# Reshaping a minibinder interface on a DUF4279 protein

A tryptophan, set among the charged and polar side chains of several strands, marked the site studied on the DUF4279 domain-containing protein of Ralstonia solanacearum. All structures and binding effects described here came from computation, not measurement.

Target sequence: MEGINNRMRISLTLSVRGDLLDPDQITTVLGVMPHVSRKKGELRVTGGGKEIVSRTGVWEWWSRDASEKFTLDEHVERIRHAFKDTQHLLSKLPGADTAWIDIHIVEGDGTYEVPSVSFVTSHRALLALSQLGLPLEVTIDVVPIDGERGADAGHQQP

Starting binder, 64 residues in three helices: MSDLSEEFVEDFKKYLKKYGIDIAFAYFSKAILRIFFGDDDDEDEEEIEEIVEEELEKLYRKVQ

Predicted starting complex, target first:
């Protein structure tokens, strides 16, 4: 009934990294609260007690499926809206060494084989992404049939 | 996992209930990786993936 995108789950991330990045300054410049913010050198401890030192500053904002599933176009509209007054600044943020958009797609539910993945986006969404002035990364994960976990499949990432 | 926001935990719980463990782990693994490690050059990808899986399993047990 529904199109091929009915079973995929999508998230979209704006990621900003830099050795001199001050995440609080980025929040002020953009007027948008991040989901992840760290300065270079910030220490974190995992639940297992391992210490992780941030090798660079990080500022990230996410659009995730939550209580409702969004199409790719809807995720793009969410980032367009969130940064509508500041989109021209994303490619030149103070202290940023790099910035990019990541689209993460998860396909399948473990009950059937997924031979291929395809998705549709509109010309309007492509224009909106282009106007952010950032590189685009697309990451696709496929859930294997019959409950085989993706734990060993961490090597799927580029 | 006191470092994870209430919103993040609730999103994971809803995903887990609606779509099952395999989809929830796949969807949230990249977010967990970014929260704890980022995309920076890492010396031991196998250890990183083990830690990500451990954090996802802790999150799973927390929301049961």

The binder's second helix lay across target Trp62, while its first reached target Arg9 and its third approached target Gly47. Each candidate was made by applying swaps to the running best, initially the starting binder.

(1) Given p.Asp22Arg + p.Tyr27Arg + p.Glu55Arg, the candidate was expected to fall short of the starting design in binding. Tyr27, in the second helix, had rested against target Arg9, Ile10, Ser11, Arg64 and Val106, and Glu55, in the third, had hydrogen-bonded to the backbone of target Gly47. Asp22 had only grazed the target. The candidate could not be placed reliably, so repulsion between the new Arg27 and the target's arginines remained a conjecture. The swaps were dropped.

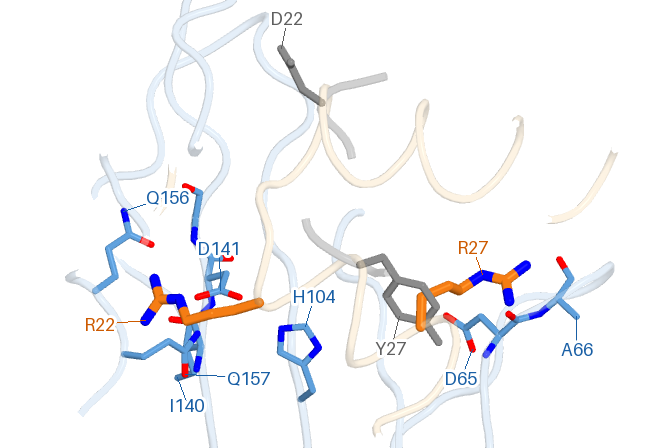
The swaps p.Tyr27Arg + p.Asp22Arg overlaid on the earlier pose near target Asp65, His104 and Asp141, with old side chains gray, new ones orange and target residues blue. In every panel, a dashed line is a polar contact in that particular model; the discussion ignores those that don't recur across predictions.

(2) With p.Asp22Asn + p.Ala31Phe, the binder was expected to bind far more tightly, and it became the running best. In the second helix, Ala31 had touched only target Trp62, whereas phenylalanine also reached target Ser11 and Arg64, plausibly filling space that a methyl group left empty. Asn22 settled against target Val143 and hydrogen-bonded to target Asp146, a partner the old aspartate would tend to repel. The contributions of the two swaps could not be separated.

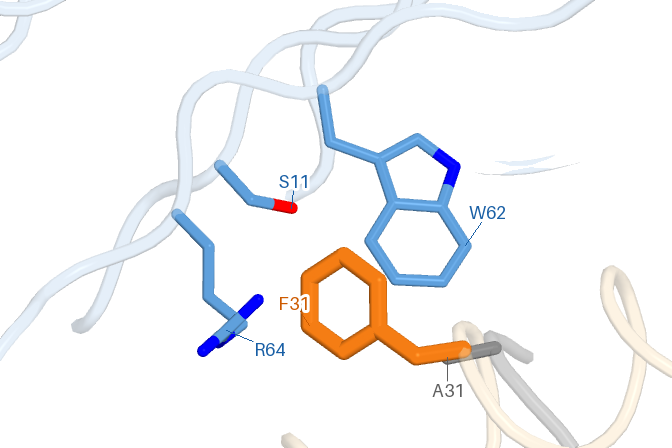
The swap p.Ala31Phe beside target Ser11, Trp62 and Arg64.

(3) With p.Arg34Ser, the modelled binder appeared to bind more tightly, and the swap was kept. Arg34, in the second helix, had formed salt bridges with target Glu60 and Asp102, but had also sat close to target Arg17. Serine retained the backbone hydrogen bond to target Arg38 and hydrogen-bonded to target Glu60. Relief from charge repulsion or crowding may have outweighed the lost salt bridges.

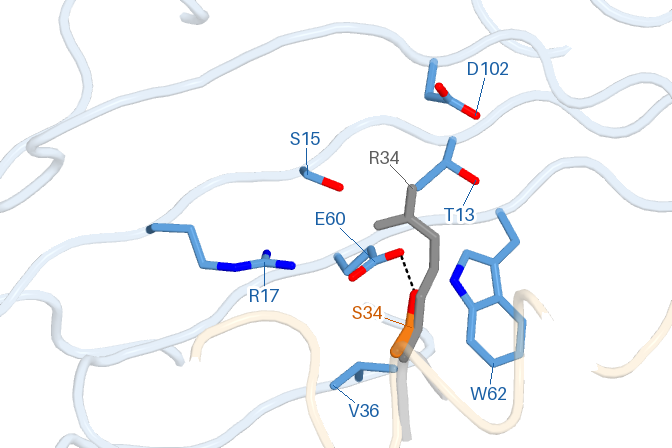
The swap p.Arg34Ser among target Arg17, Glu60, Trp62 and Asp102.

(4) Applied to the running best, p.Lys30Thr + p.Ser34Trp + p.Ile35Asp + p.Phe36Glu was predicted to disfavor binding strongly and was discarded. These second-helix swaps removed the lysine paired with target Asp102, put a bulky ring in place of serine, and substituted acids for the hydrophobic groups lying against target Trp62 and Thr46. Any of these could have hurt, and no dependable arrangement of the complex emerged to distinguish them.

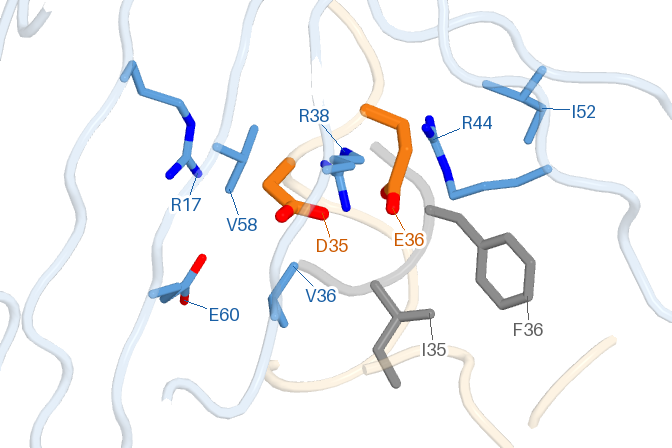
The swaps p.Phe36Glu + p.Ile35Asp overlaid on the earlier pose near target Arg38, Arg44 and Ile52.

(5) In essence, p.Tyr27Leu + p.Ser29Gly + p.Asp40Gln + p.Glu45Asp pushed predicted binding sharply downward, and the running best stood. Leu27 still met target Arg9 and Val106 but lacked the tyrosine's wider reach and its hydrogen bonds to the backbone of target Ile10 and Asp65. In the binder's loop, Gln40 gave up a salt bridge with target Arg44. Binder positions 29 and 45 made no lasting contact, although glycine could have weakened the second helix.

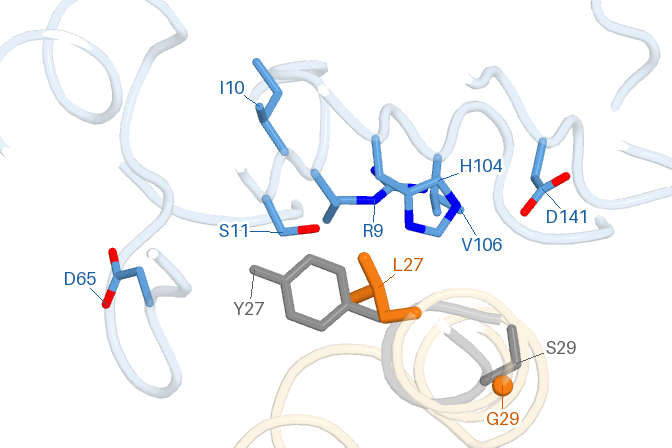
The swaps p.Tyr27Leu + p.Ser29Gly with target Arg9, Ile10, Asp65 and Val106.

(6) Given p.Tyr15Met + p.Asp41Gly, the candidate was expected to roughly equal the running best in binding, and it was not adopted. Tyr15, in the first helix, had leaned on target Arg9 and hydrogen-bonded to target Asp65, whereas methionine merely brushed them. The loop swap removed a marginal contact with target Arg55. The tyrosine's hydrogen bond therefore seemed dispensable, or was offset by packing gained elsewhere.

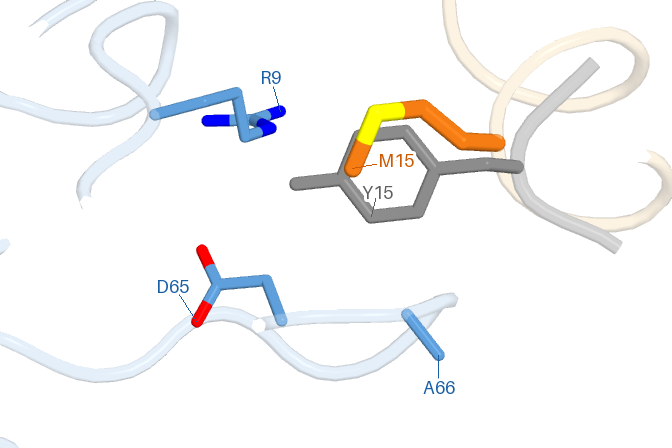
The swap p.Tyr15Met beside target Arg9, Asp65 and Ala66.

(7) With p.Asp11Gln + p.Lys18Ala + p.Lys58Ile, the binder was expected to bind about as tightly, and the running best was unchanged. The first helix lost the salt bridge from Asp11 to target Arg64 and the hydrogen bond from Lys18 to the backbone of target Ser67. In the third helix, Ile58 touched target Gly47 as lysine had. The lost polar links perhaps contributed little because water competed for them.

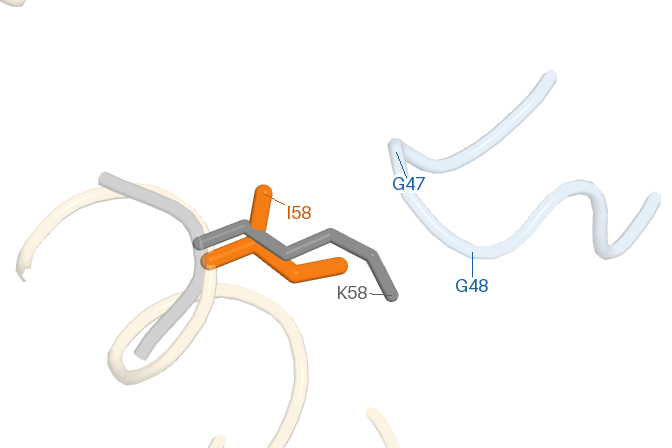
The swap p.Lys58Ile near target Gly47 and Gly48.

(8) With p.Ala26Leu + p.Lys30Glu + p.Glu55Met, the modelled binder appeared to bind far less tightly and was set aside. Glu30 stayed against target His104, but the salt bridge with target Asp102 was gone, probably replaced by repulsion between acids. Met55 kept contact with target Thr46 while losing the hydrogen bond to the backbone of target Gly47. Leu26 extended beyond target Val106 to Val143, but any benefit was masked.

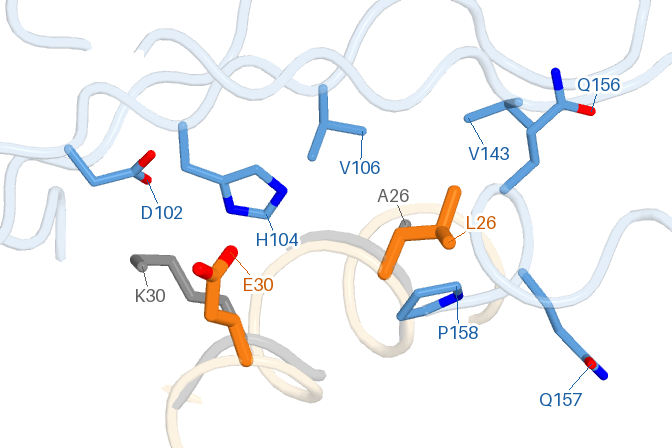
The swaps p.Ala26Leu + p.Lys30Glu with target Asp102, His104, Val106 and Val143.

(9) Applied to the running best, p.Lys30His was predicted to disfavor binding and was not retained. Histidine preserved the contact with target His104 but lost the salt bridge with target Asp102, and no other contact changed. Since histidine is shorter than lysine and mostly uncharged at neutral pH, this lone swap suggested that the position needed a positive charge able to reach the aspartate.

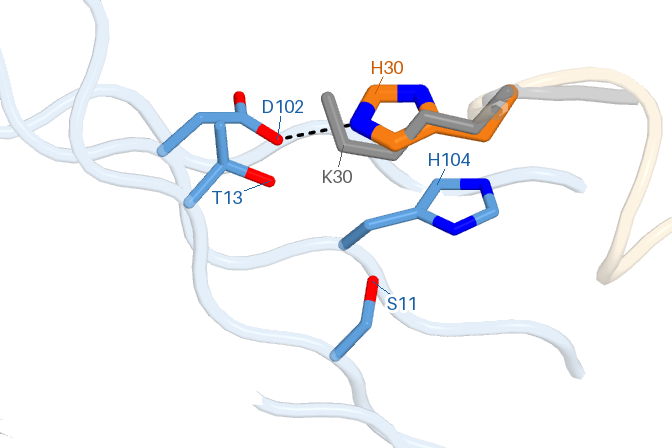
The swap p.Lys30His beside target Asp102 and His104.

(10) Taken together, p.Lys14Glu + p.Tyr15Met + p.Tyr19Asp + p.Lys58Leu pushed predicted binding upward, and all were carried forward. In the first helix, Asp19 formed a salt bridge with target Arg9, on which tyrosine had simply rested, and Glu14 made a new contact with target Ser67. Met15 lay against target Arg9, and Leu58 remained on target Gly47. The new charge pair was an attractive explanation, as Met15 had already featured in a neutral candidate, but it was not tested alone.

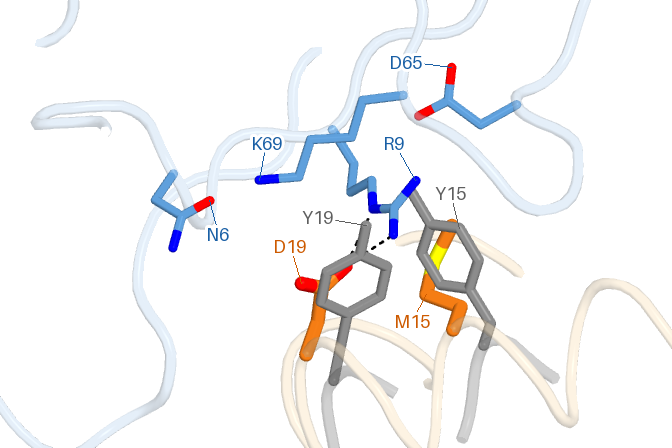
The swaps p.Tyr15Met + p.Tyr19Asp near target Arg9, Asp65 and Lys69.

(11) Given p.Asp3Asn + p.Leu4Tyr + p.Ile21Lys, the candidate was expected to surpass the running best in binding, and it took its place. Near the binder's amino terminus, Asn3 hydrogen-bonded to the backbone of target Val45, where aspartate had made no stable contact; an amide can donate a hydrogen bond, which a carboxylate cannot. Binder Glu55 also gained a bond to the backbone of target Gly48. Positions 4 and 21 engaged the target neither before nor after, leaving their roles unexplained.

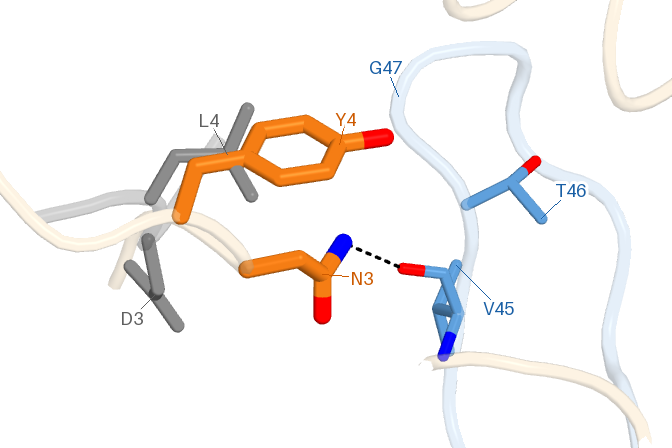
The swaps p.Asp3Asn + p.Leu4Tyr with target Val45, Thr46 and Gly47.

(12) With p.Phe28Met, the binder was expected to bind about as tightly as before, so phenylalanine stayed. Either side chain at this second-helix position lay against target Arg64. A flexible nonpolar group apparently served as well as an aromatic ring.

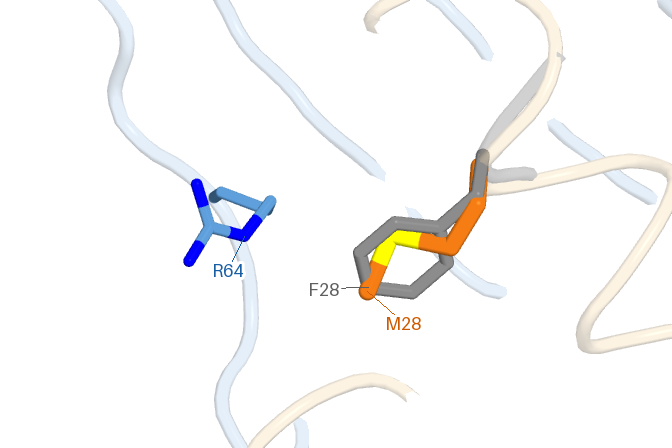
The swap p.Phe28Met beside target Arg64.

(13) With p.Gly20Pro + p.Phe31Arg + p.Asp39Glu + p.Glu55Arg, the binder appeared in the predictions to bind far less tightly, and the swaps were rejected. No trustworthy binding geometry was obtained. Judging from the earlier structure, Arg31 would have brought positive charge beside target Arg64, and binder Arg55 would have forfeited the glutamate's hydrogen bonds to target Gly47 and Gly48. Proline might also have strained a binder loop, while Glu39 lengthened an acid that had paired with target Arg17.

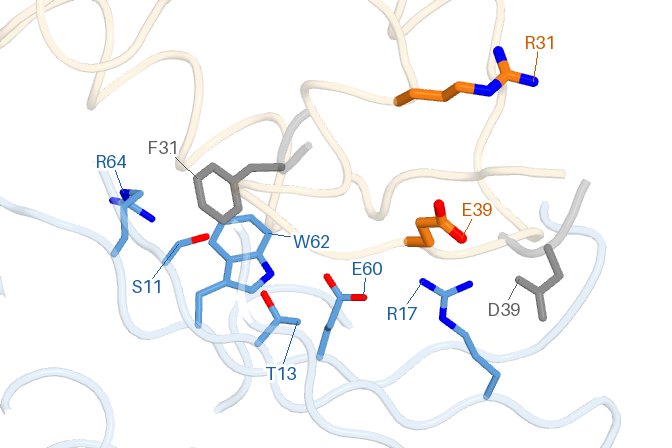
The swaps p.Phe31Arg + p.Asp39Glu overlaid on the earlier pose near target Arg17, Trp62 and Arg64.

(14) Applied to the running best, p.Met15Val + p.Asp40Gly was computed to be essentially binding-neutral and was not taken up. Valine maintained the contact with target Arg9 and added target Ala66, while loop position 40 had no persistent partner with either residue. Contacts elsewhere were both gained and lost. Binder position 15 again seemed tolerant of different shapes.

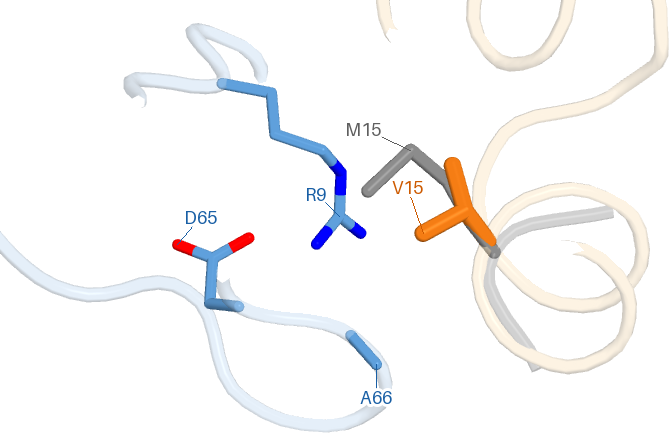
The swap p.Met15Val near target Arg9, Asp65 and Ala66.

(15) Overall, p.Asn3Leu + p.Gly20Thr + p.Phe36Lys drove predicted binding steeply downward, leaving the running best in place. Phe36, at the end of the second helix, had nestled among target Arg44, Thr46 and Ile52. Lysine made only a backbone hydrogen bond to that arginine and brought a like charge into its neighborhood. Leu3 lost the bond to target Val45. These losses presumably outweighed the new contact between Thr20 and target Asp109.

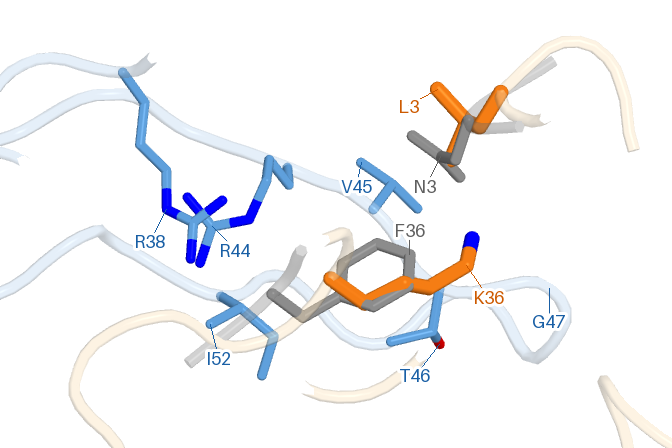
The swaps p.Phe36Lys + p.Asn3Leu with target Arg44, Val45, Thr46 and Ile52.

(16) Given p.Glu14Arg + p.Asp19Glu + p.Tyr27Glu + p.Ser34Thr, the candidate was expected to fall short of the running best in binding and was dropped. Glu27 formed a salt bridge with target Arg9 but surrendered the tyrosine's broad packing and its bonds to the target backbone, and Arg14 only skimmed target Ser67. By contrast, Glu19 paired with target Arg9 and Lys69, and Thr34 preserved the serine's hydrogen bonds. The missing tyrosine was the likeliest cause, though it was not isolated.

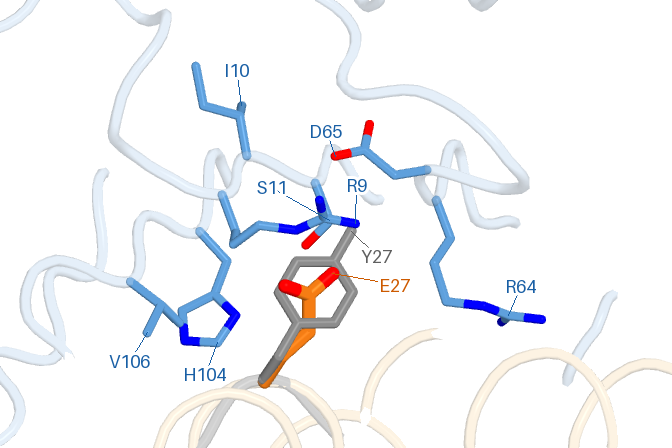
The swap p.Tyr27Glu among target Arg9, Ile10, Arg64 and Asp65.

(17) With p.Ser34Gln + p.Gly38Gln + p.Glu55Tyr, the binder was expected to bind far less tightly, and the swaps were not kept. Gln34 exchanged a hydrogen bond with target Glu60 for one with target Trp62. In the binder's loop, Gln38 bonded to the backbone of target Arg55 and Thr56, whereas glycine had scarcely met the target. However, Tyr55 lost the bonds to target Gly47 and Gly48, and binder Asn3 lost its bond to target Val45. The larger side chains may have unsettled this end of the interface.

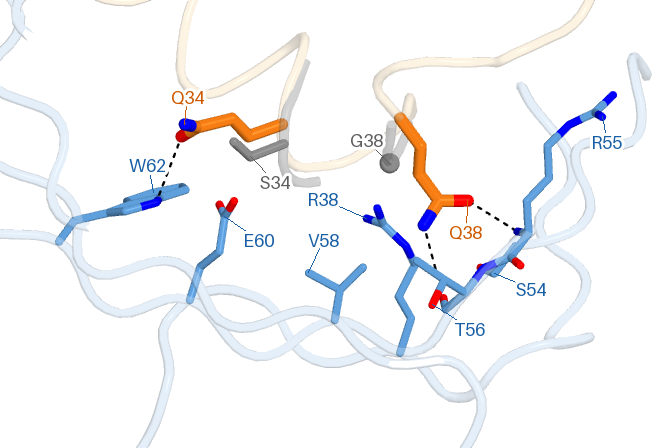
The swaps p.Ser34Gln + p.Gly38Gln near target Arg55, Thr56, Glu60 and Trp62.

Candidate 11 was the best design overall, combining its own swaps with those of candidates 2, 3 and 10. It was predicted to bind far better than the starting design, and its interface was modelled with confidence.

Final sequence: MSNYSEEFVEDFKEMLKKDGKNIAFAYFSKFILSIFFGDDDDEDEEEIEEIVEEELELLYRKVQ

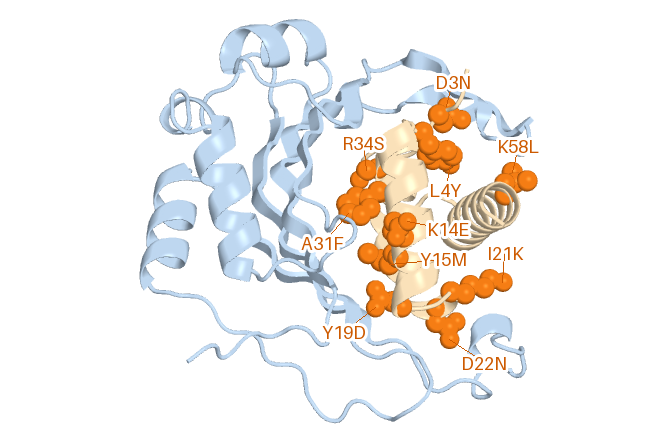
The final complex, with the target pale blue, the binder pale orange and side chains that differ from the start as orange spheres.

The predictions favored an interface carried by the binder's second helix. Single swaps gave the clearest evidence, supporting lysine at position 30, within reach of target Asp102, and a small polar serine over arginine at 34, near target Glu60 and Arg17. Combined swaps pointed to aromatic residues around these: Tyr27 bonding to the backbone of target Ile10 and Asp65, Phe31 against target Trp62, and Phe36 against target Thr46 and Ile52.

At the margins, and again on evidence from combined swaps, the predictions favored glutamate at binder position 55 for the target's glycine loop, an acid at 19 for target Arg9, and asparagines at 3 and 22. Binder positions 15, 28 and 58 tolerated alternative nonpolar side chains. The changes to avoid were removing the positive charge at 30, replacing Tyr27 or Glu55, and putting charged residues at 31 or 36. Added salt bridges or hydrogen bonds did not rescue predicted binding when those central contacts were lost.